The target is a plasmid stabilization system protein from Bacteroidaceae.

Target sequence: MGTLNIVVRKRALSTIQKVAEWYMCEVNNTAAQHFVDDVYNVISTLSHSPFIGLLDEQYSTSKNKYYSFLLHPKYRIVYRFTKSTLYIVAIRATMMKQH

Starting binder sequence: MNEEKRIKVKATRKALKKMPPGERQERIKKLIEKLENDERNVEFEIFLLKILLKIIENEIKKEKQ

Predicted complex (target, then binder):
């Protein structure tokens, strides 16, 4: 299966930038770089294998299916795709639970 | 085509993590220039590299303080 074209919606791009800046200012440069690396790696993986995400019930309707994939540690990437294109629609905070 | 560019950018980024920040900055600047001269669809890759450049610039600034 070939690689999908990647389209990242403006809101998702803005969130990536804001979170990276937050890590840079409030944590350290290493954490910010890890976040950017994770974003790249996940989206690149999804462009090859878009079926690995889970159905996102918050975004999905009966007509429109959206998927999510974990963006460790606090986020998930919300996306949809066609035969040719991966659309990154949002990056949302995900509550991580510990027992 | 775009797949080859993404694989090369990923490999380059991994190699860059082993370098001092000044060298990383210069290599990323050159990579951005190369990608900006490519008329293919690599806008997302350029966007991420520009964010990485800002992080590296901040790292260099803190080392000088």
């Amino acid at each position: 299966m070939g690689t999908l074209n990647i389209v990242v919606r403006k809101r998702a791009l803005s969130t990536i930038q804001k979170v990276a800046e937050w890590y840079m200012c409030e944590v350290n440069n290493t954490a910010a770089q890890h976040f950017v690396d994770d974003v790249y790696n996940v989206i690149s993986t999804l462009s090859h294998s878009p079926f690995i995400g889970l159905l996102d019930e918050q975004y999905s309707t009966s007509k429109n299916k959206y998927y999510s994939f974990l963006l460790h540690p606090k986020y998930r990437i919300v996306y949809r795709f066609t035969k040719s294109t991966l659309y990154i629609v949002a990056i949302r905070a995900t509550m991580m639970k510990q027992h | 085509m775009n797949e080859e560019k993404r694989i090369k950018v990923k490999a380059t980024r991994k190699a860059l993590k082993k370098m001092p920040p000044g060298e990383r900055q210069e290599r990323i600047k050159k990579l951005i220039e190369k990608l900006e001269n490519d008329e293919r669809n690599v806008e997302f890759e350029i966007f991420l590299l520009k964010i990485l450049l800002k992080i590296i610039e901040n790292e260099i600034k803190k080392e000088k303080q």

Everything said here about structures and binding comes from computational predictions, not from measurements.

What does E3A, in the binder's first helix, do to the starting design?

Prediction: Computed binding stays about the same. Alanine still touches target T3 but gives up glutamate's hydrogen bond to it and the contact with target H48, so both seem dispensable. The starting sequence remains the working design, which changes only when a mutant improves on it.

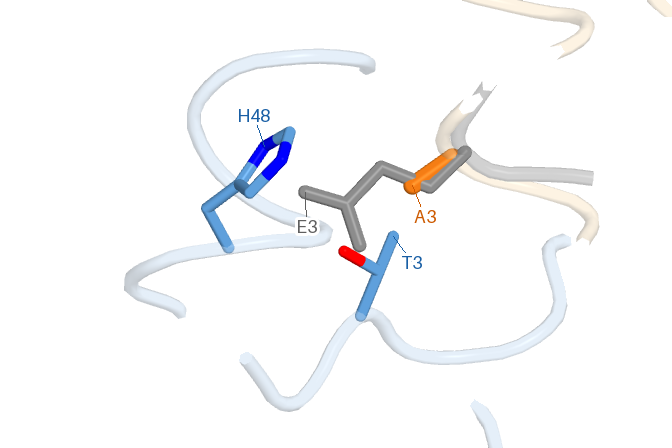
E3A beside target T3 and H48, with the old side chain gray, the new one orange and target residues blue. Throughout, dashed lines are the polar contacts of just the one model drawn; the discussion ignores those that don't recur across predictions.

What happens with R13K in the first helix, together with F47L and N58R in the third?

Prediction: The modelled interaction gets weaker, and the mutant cannot be placed reliably on the target. Originally, R13 forms a salt bridge with target D37, F47 rests against target L13 and I16, and N58 hydrogen-bonds to target N29. Disturbing any of these could be responsible.

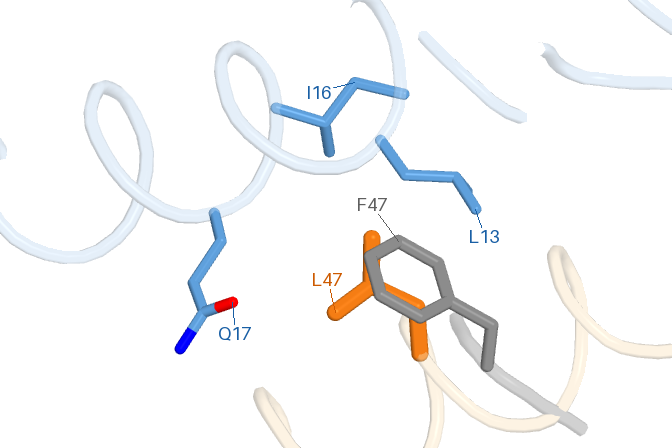
F47L with target L13, I16 and Q17.

How does the charge reversal K10D, in the first helix, fare?

Prediction: There is little change in computed binding. Aspartate lies against target Y40 as lysine does, and binder R13 gains a hydrogen bond to target N41. Either charge seems acceptable here.

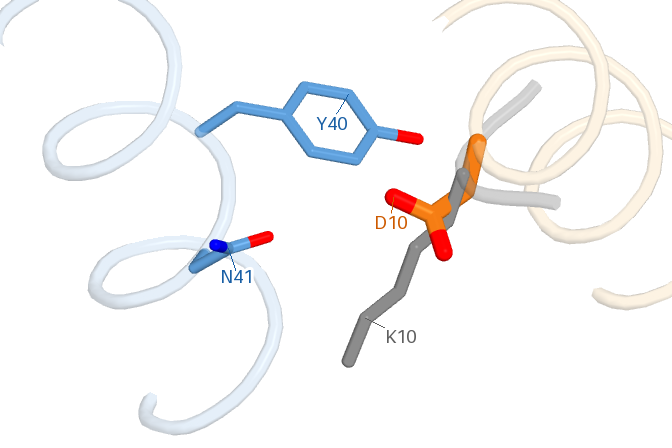
K10D with target Y40 and N41.

What follows from N58S, in the third helix?

Prediction: The modelled interaction holds steady. Asparagine touches target M24 and hydrogen-bonds to target N29, whereas the shorter serine only grazes them. The backbone of binder I55 picks up a hydrogen bond to N29, which may compensate.

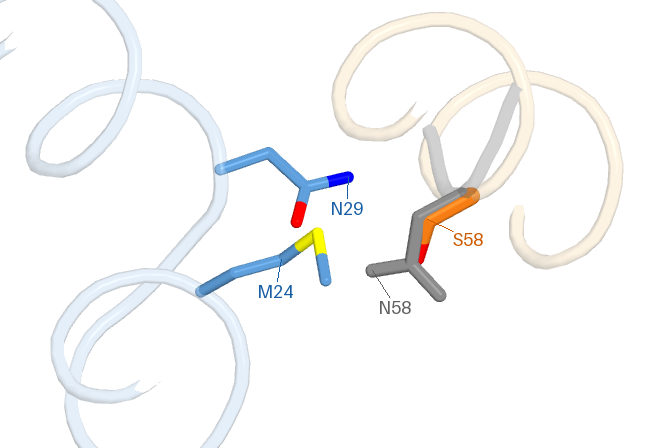
N58S beside target M24 and N29.

Does L48I, in the third helix, make a difference?

Prediction: Computed binding is essentially unchanged. Isoleucine, branched nearer the backbone, keeps leucine's contacts with target V36 and Y40 but misses V39. Packing of binder V9 against target Y40 and of binder R13 against target D37 also lapses, apparently at little cost.

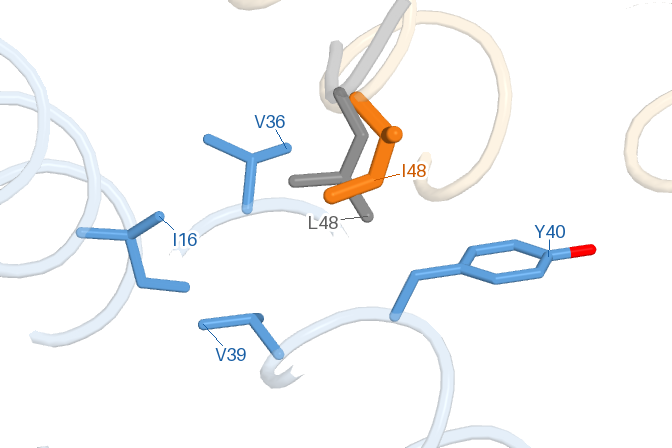
L48I among target I16, V36, V39 and Y40.

What comes of K5S, in the first helix?

Prediction: Computed binding goes up. Neither lysine nor serine is in steady contact with the target, so the contacts do not explain the gain. K5S enters the working design.

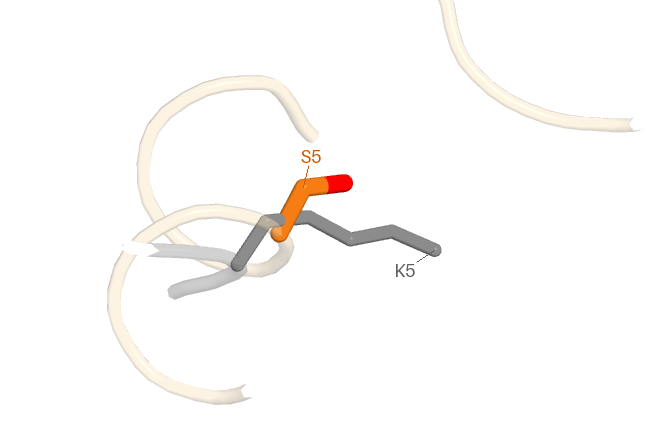
K5S, with no target residue near enough to be drawn.

How does the working design respond to R6I, next door?

Prediction: The modelled interaction gets weaker. In the working design, arginine hydrogen-bonds to the backbone of target L4 and lies against target I6. Isoleucine loses both, keeping only a backbone hydrogen bond to target Y40. The site probably needs arginine's reach and polar tip, and R6 stays.

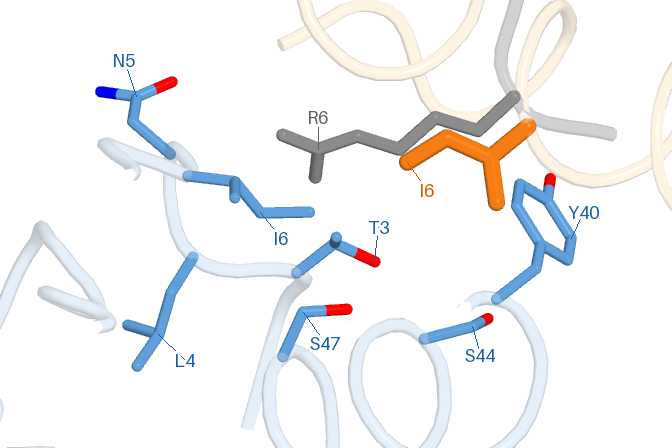
R6I with target T3, L4, N5, I6, Y40, S44 and S47.

What is the effect of E3S, in the first helix?

Prediction: Computed binding hardly moves. Glutamate now only brushes target T3 and H48, and serine has no lasting contact. Binder R6 also loses its hold on target L4 and I6, which cautions that those contacts may not fully explain the R6I result.

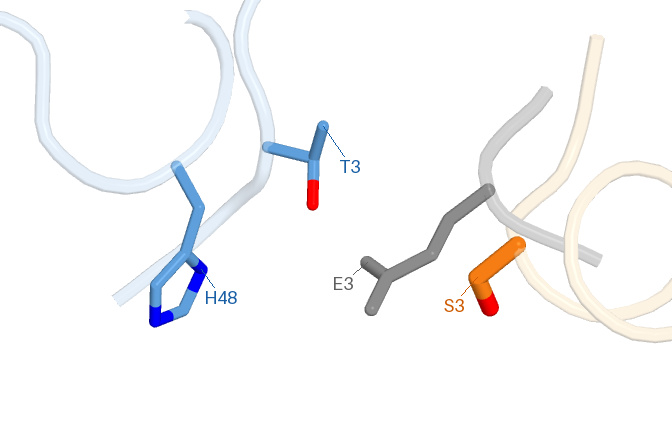
E3S near target T3 and H48.

What if E23K in the second helix is combined with E45L and N58K in the third?

Prediction: Computed binding goes down sharply, and no dependable bound arrangement emerges. Beforehand, E23 has no steady contact, E45 skims target I6 and Y40, and N58 hydrogen-bonds to target N29. Each replacement makes the binder's net charge more positive, but their effects cannot be separated.

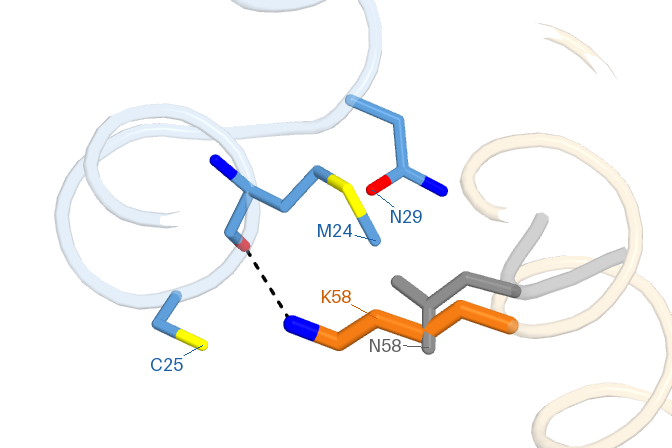
N58K with target M24, C25 and N29.

How do N2D in the opening loop and F47W and I55V in the third helix fare together?

Prediction: The modelled interaction gets much weaker, leaving the binder's position uncertain. N2 makes only glancing contact with target N5, but F47 meets target L13 and I16, and I55 sits among target M24, N29, A32 and Q33. A bulkier ring or a shorter branch could spoil that fit, though neither is tested alone.

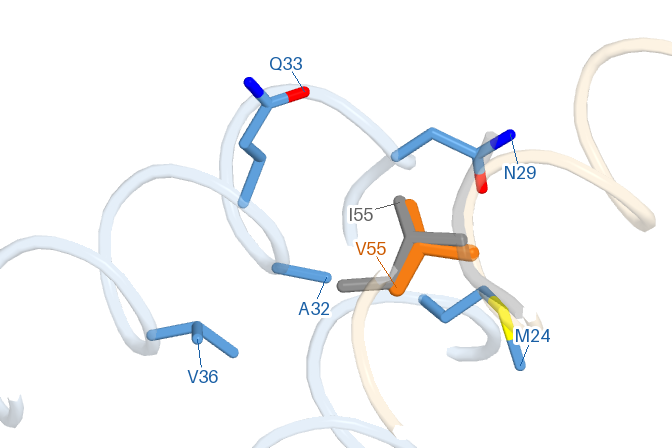
I55V among target M24, N29, A32, Q33 and V36.

What does L48M do in the third helix?

Prediction: Computed binding goes up by a large margin. Methionine keeps leucine's contacts with target V36, V39 and Y40 and also reaches target I16. Its longer, flexible chain plausibly fills this hydrophobic patch better than branched leucine or isoleucine. Nearby, binder F44 and F47 gain contacts with target Y40 and Q17, respectively.

The gain comes despite losing binder R6's backbone hydrogen bond to target Y40, K17's salt bridge to target D37 and L52's contact with target V36. L48M joins K5S in the working design.

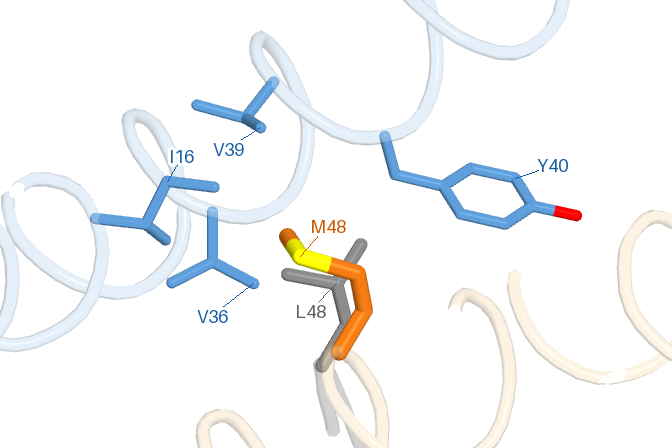
L48M among target I16, V36, V39 and Y40.

And what about F44L, one helical turn away?

Prediction: The modelled interaction becomes far weaker, with no trustworthy placement of the mutant. Phenylalanine spans target I6, V8, Y40 and I43. Leucine is hydrophobic too, but probably too small to cover the same surface as the flat ring.

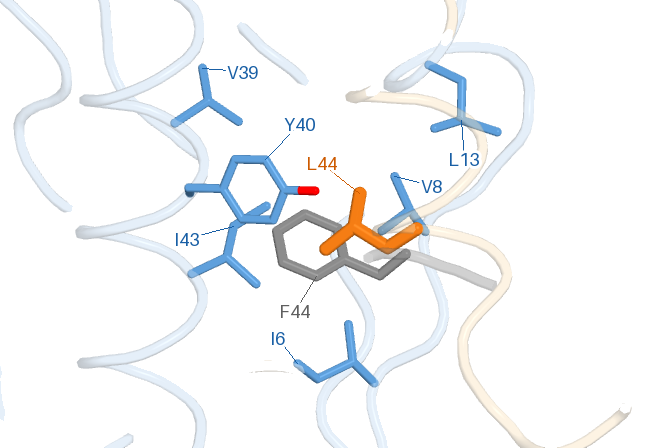
F44L with target I6, V8, L13, V39, Y40 and I43.

What results from V9M and K10M in the first helix, along with F44Y?

Prediction: Computed binding goes down. Both methionines lie against target Y40, M10 adds target S44, and tyrosine keeps phenylalanine's partners. Binder K17 regains its salt bridge to target D37, while binder F47 loses target I16. A hydroxyl in hydrophobic surroundings may be costly, but no single replacement can be blamed.

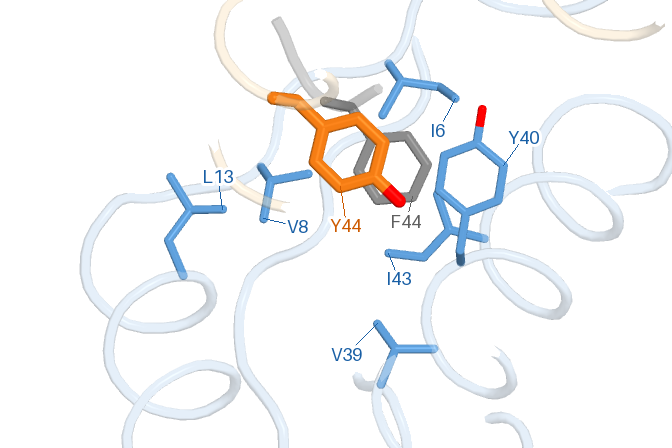
F44Y with target I6, V8, L13, V39, Y40 and I43.

How does I51W, in the third helix, turn out?

Prediction: Computed binding drops steeply, and the mutant has no reliable seat on the target. Isoleucine rests against target Q17, in the middle of the helix's binding face. The much larger tryptophan may hold the two surfaces apart.

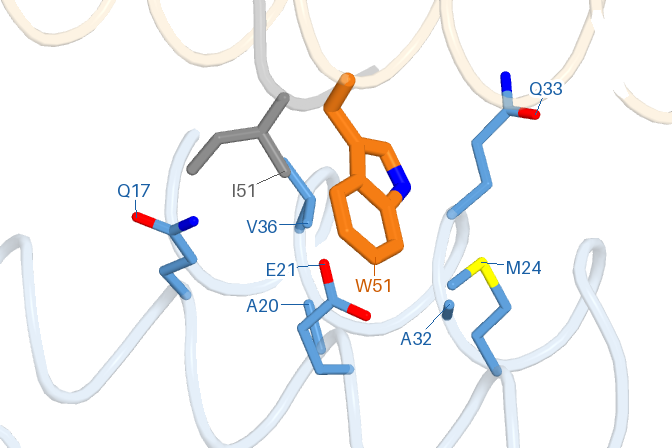
I51W with target Q17, A20, E21, M24, A32, Q33 and V36.

What happens with R13L, in the first helix?

Prediction: The modelled interaction weakens greatly. Arginine pairs with the negative charge of target D37 and lies along target Y40, while leucine holds neither. Binder K17 forms a salt bridge to D37 instead, but apparently cannot stand in for arginine's combination of charge and packing.

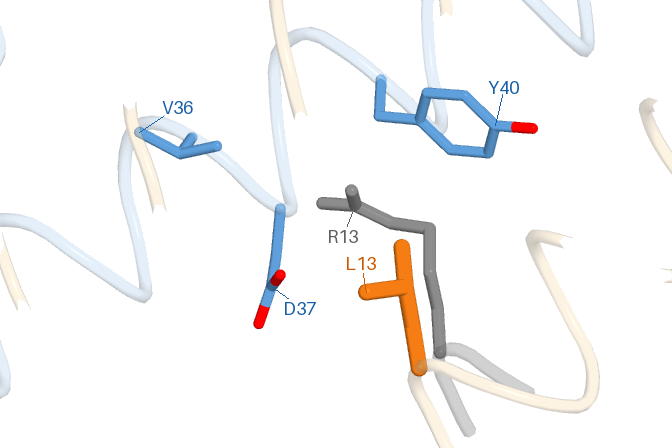
R13L beside target V36, D37 and Y40.

Where does N58M, in the third helix, lead?

Prediction: Computed binding goes down. Methionine keeps the contact with target M24 but loses the hydrogen bond to target N29, and a regained salt bridge from binder K17 to target D37 does not rescue it. Since the tolerated N58S mutant bonds to N29 another way, giving N29 a partner may be what counts.

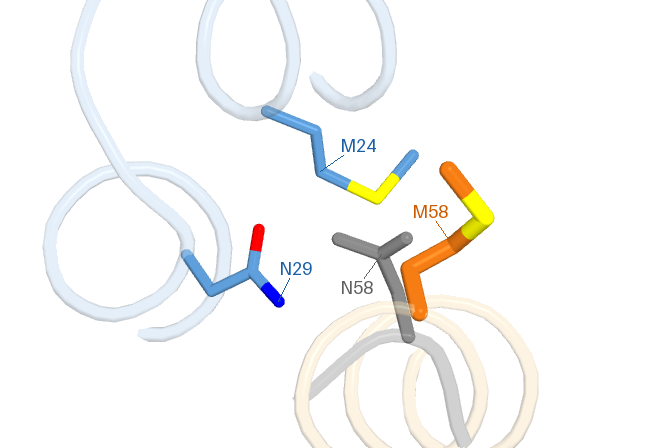
N58M beside target M24 and N29.

What do I7K and K10D in the first helix do together with E43D in the third?

Prediction: The modelled interaction gets stronger. Where K10 only grazes target Y40, aspartate packs against it and hydrogen-bonds to both Y40 and target S44. Binder positions 7 and 43 have no steady contact before or after. The new bonds are a plausible cause, but K10D alone is neutral in the starting design, so the credit stays with the group. All three enter the working design.

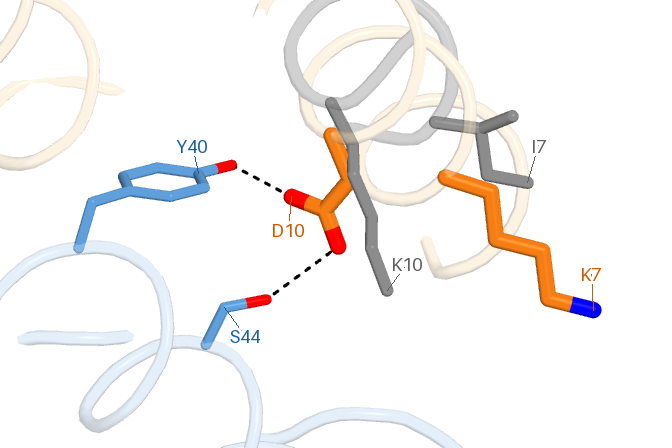
K10D and I7K with target Y40 and S44.

How do R6M, G22K and N58R, one in each helix, fare together?

Prediction: Computed binding goes far down, and the bound structure is uncertain. Methionine cannot reproduce R6's side-chain hydrogen bond to the backbone of target L4, and N58's bond to target N29 is put at risk. G22 has no steady target contact, though replacing it could affect the fold. The cause remains unresolved.

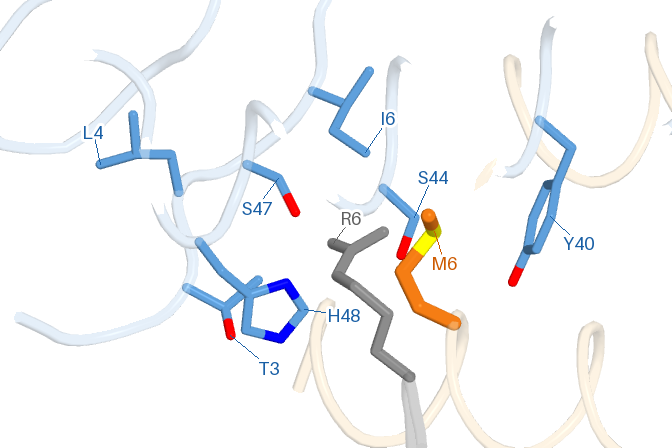
R6M with target T3, L4, I6, Y40, S44, S47 and H48.

The best design overall carries K5S, I7K, K10D, E43D and L48M. Its interface is confidently modelled, and its predicted binding is far stronger than that of the starting design.

Final binder sequence: MNEESRKKVDATRKALKKMPPGERQERIKKLIEKLENDERNVDFEIFMLKILLKIIENEIKKEKQ

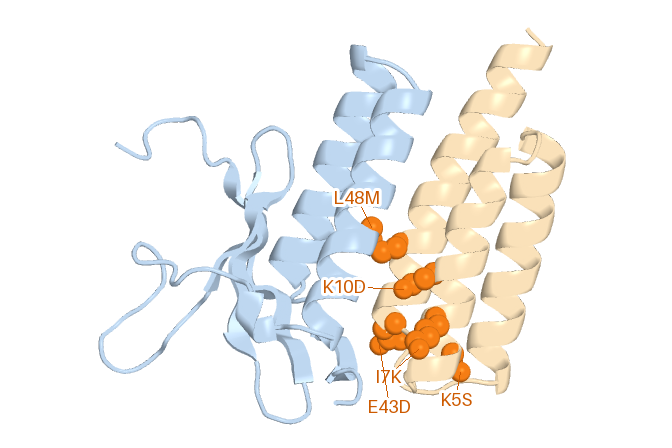
The whole final complex, with the target pale blue, the binder pale orange and side chains that differ from the start as orange spheres.

For this target, the predictions favor a closely fitted hydrophobic face on the binder's third helix. That means phenylalanine at 44, against target I6, V8, Y40 and I43, and flexible methionine at 48, against target I16, V36, V39 and Y40. Binder F47, I51 and I55 continue that face.

Around it, they favor polar partners: binder R13 for target D37, binder R6 for the backbone of target L4, and a small hydrogen-bonding residue at 58 near target N29. Binder D10 suits target Y40 and S44, at least alongside K7 and D43. Serine is preferred to lysine at binder position 5, while position 3 tolerates small replacements.

The predictions argue against leucine at binder positions 13 or 44, tryptophan at 51, isoleucine at 6 and methionine at 58. Positive charge at 58 also deserves caution, although it is tested only alongside other replacements.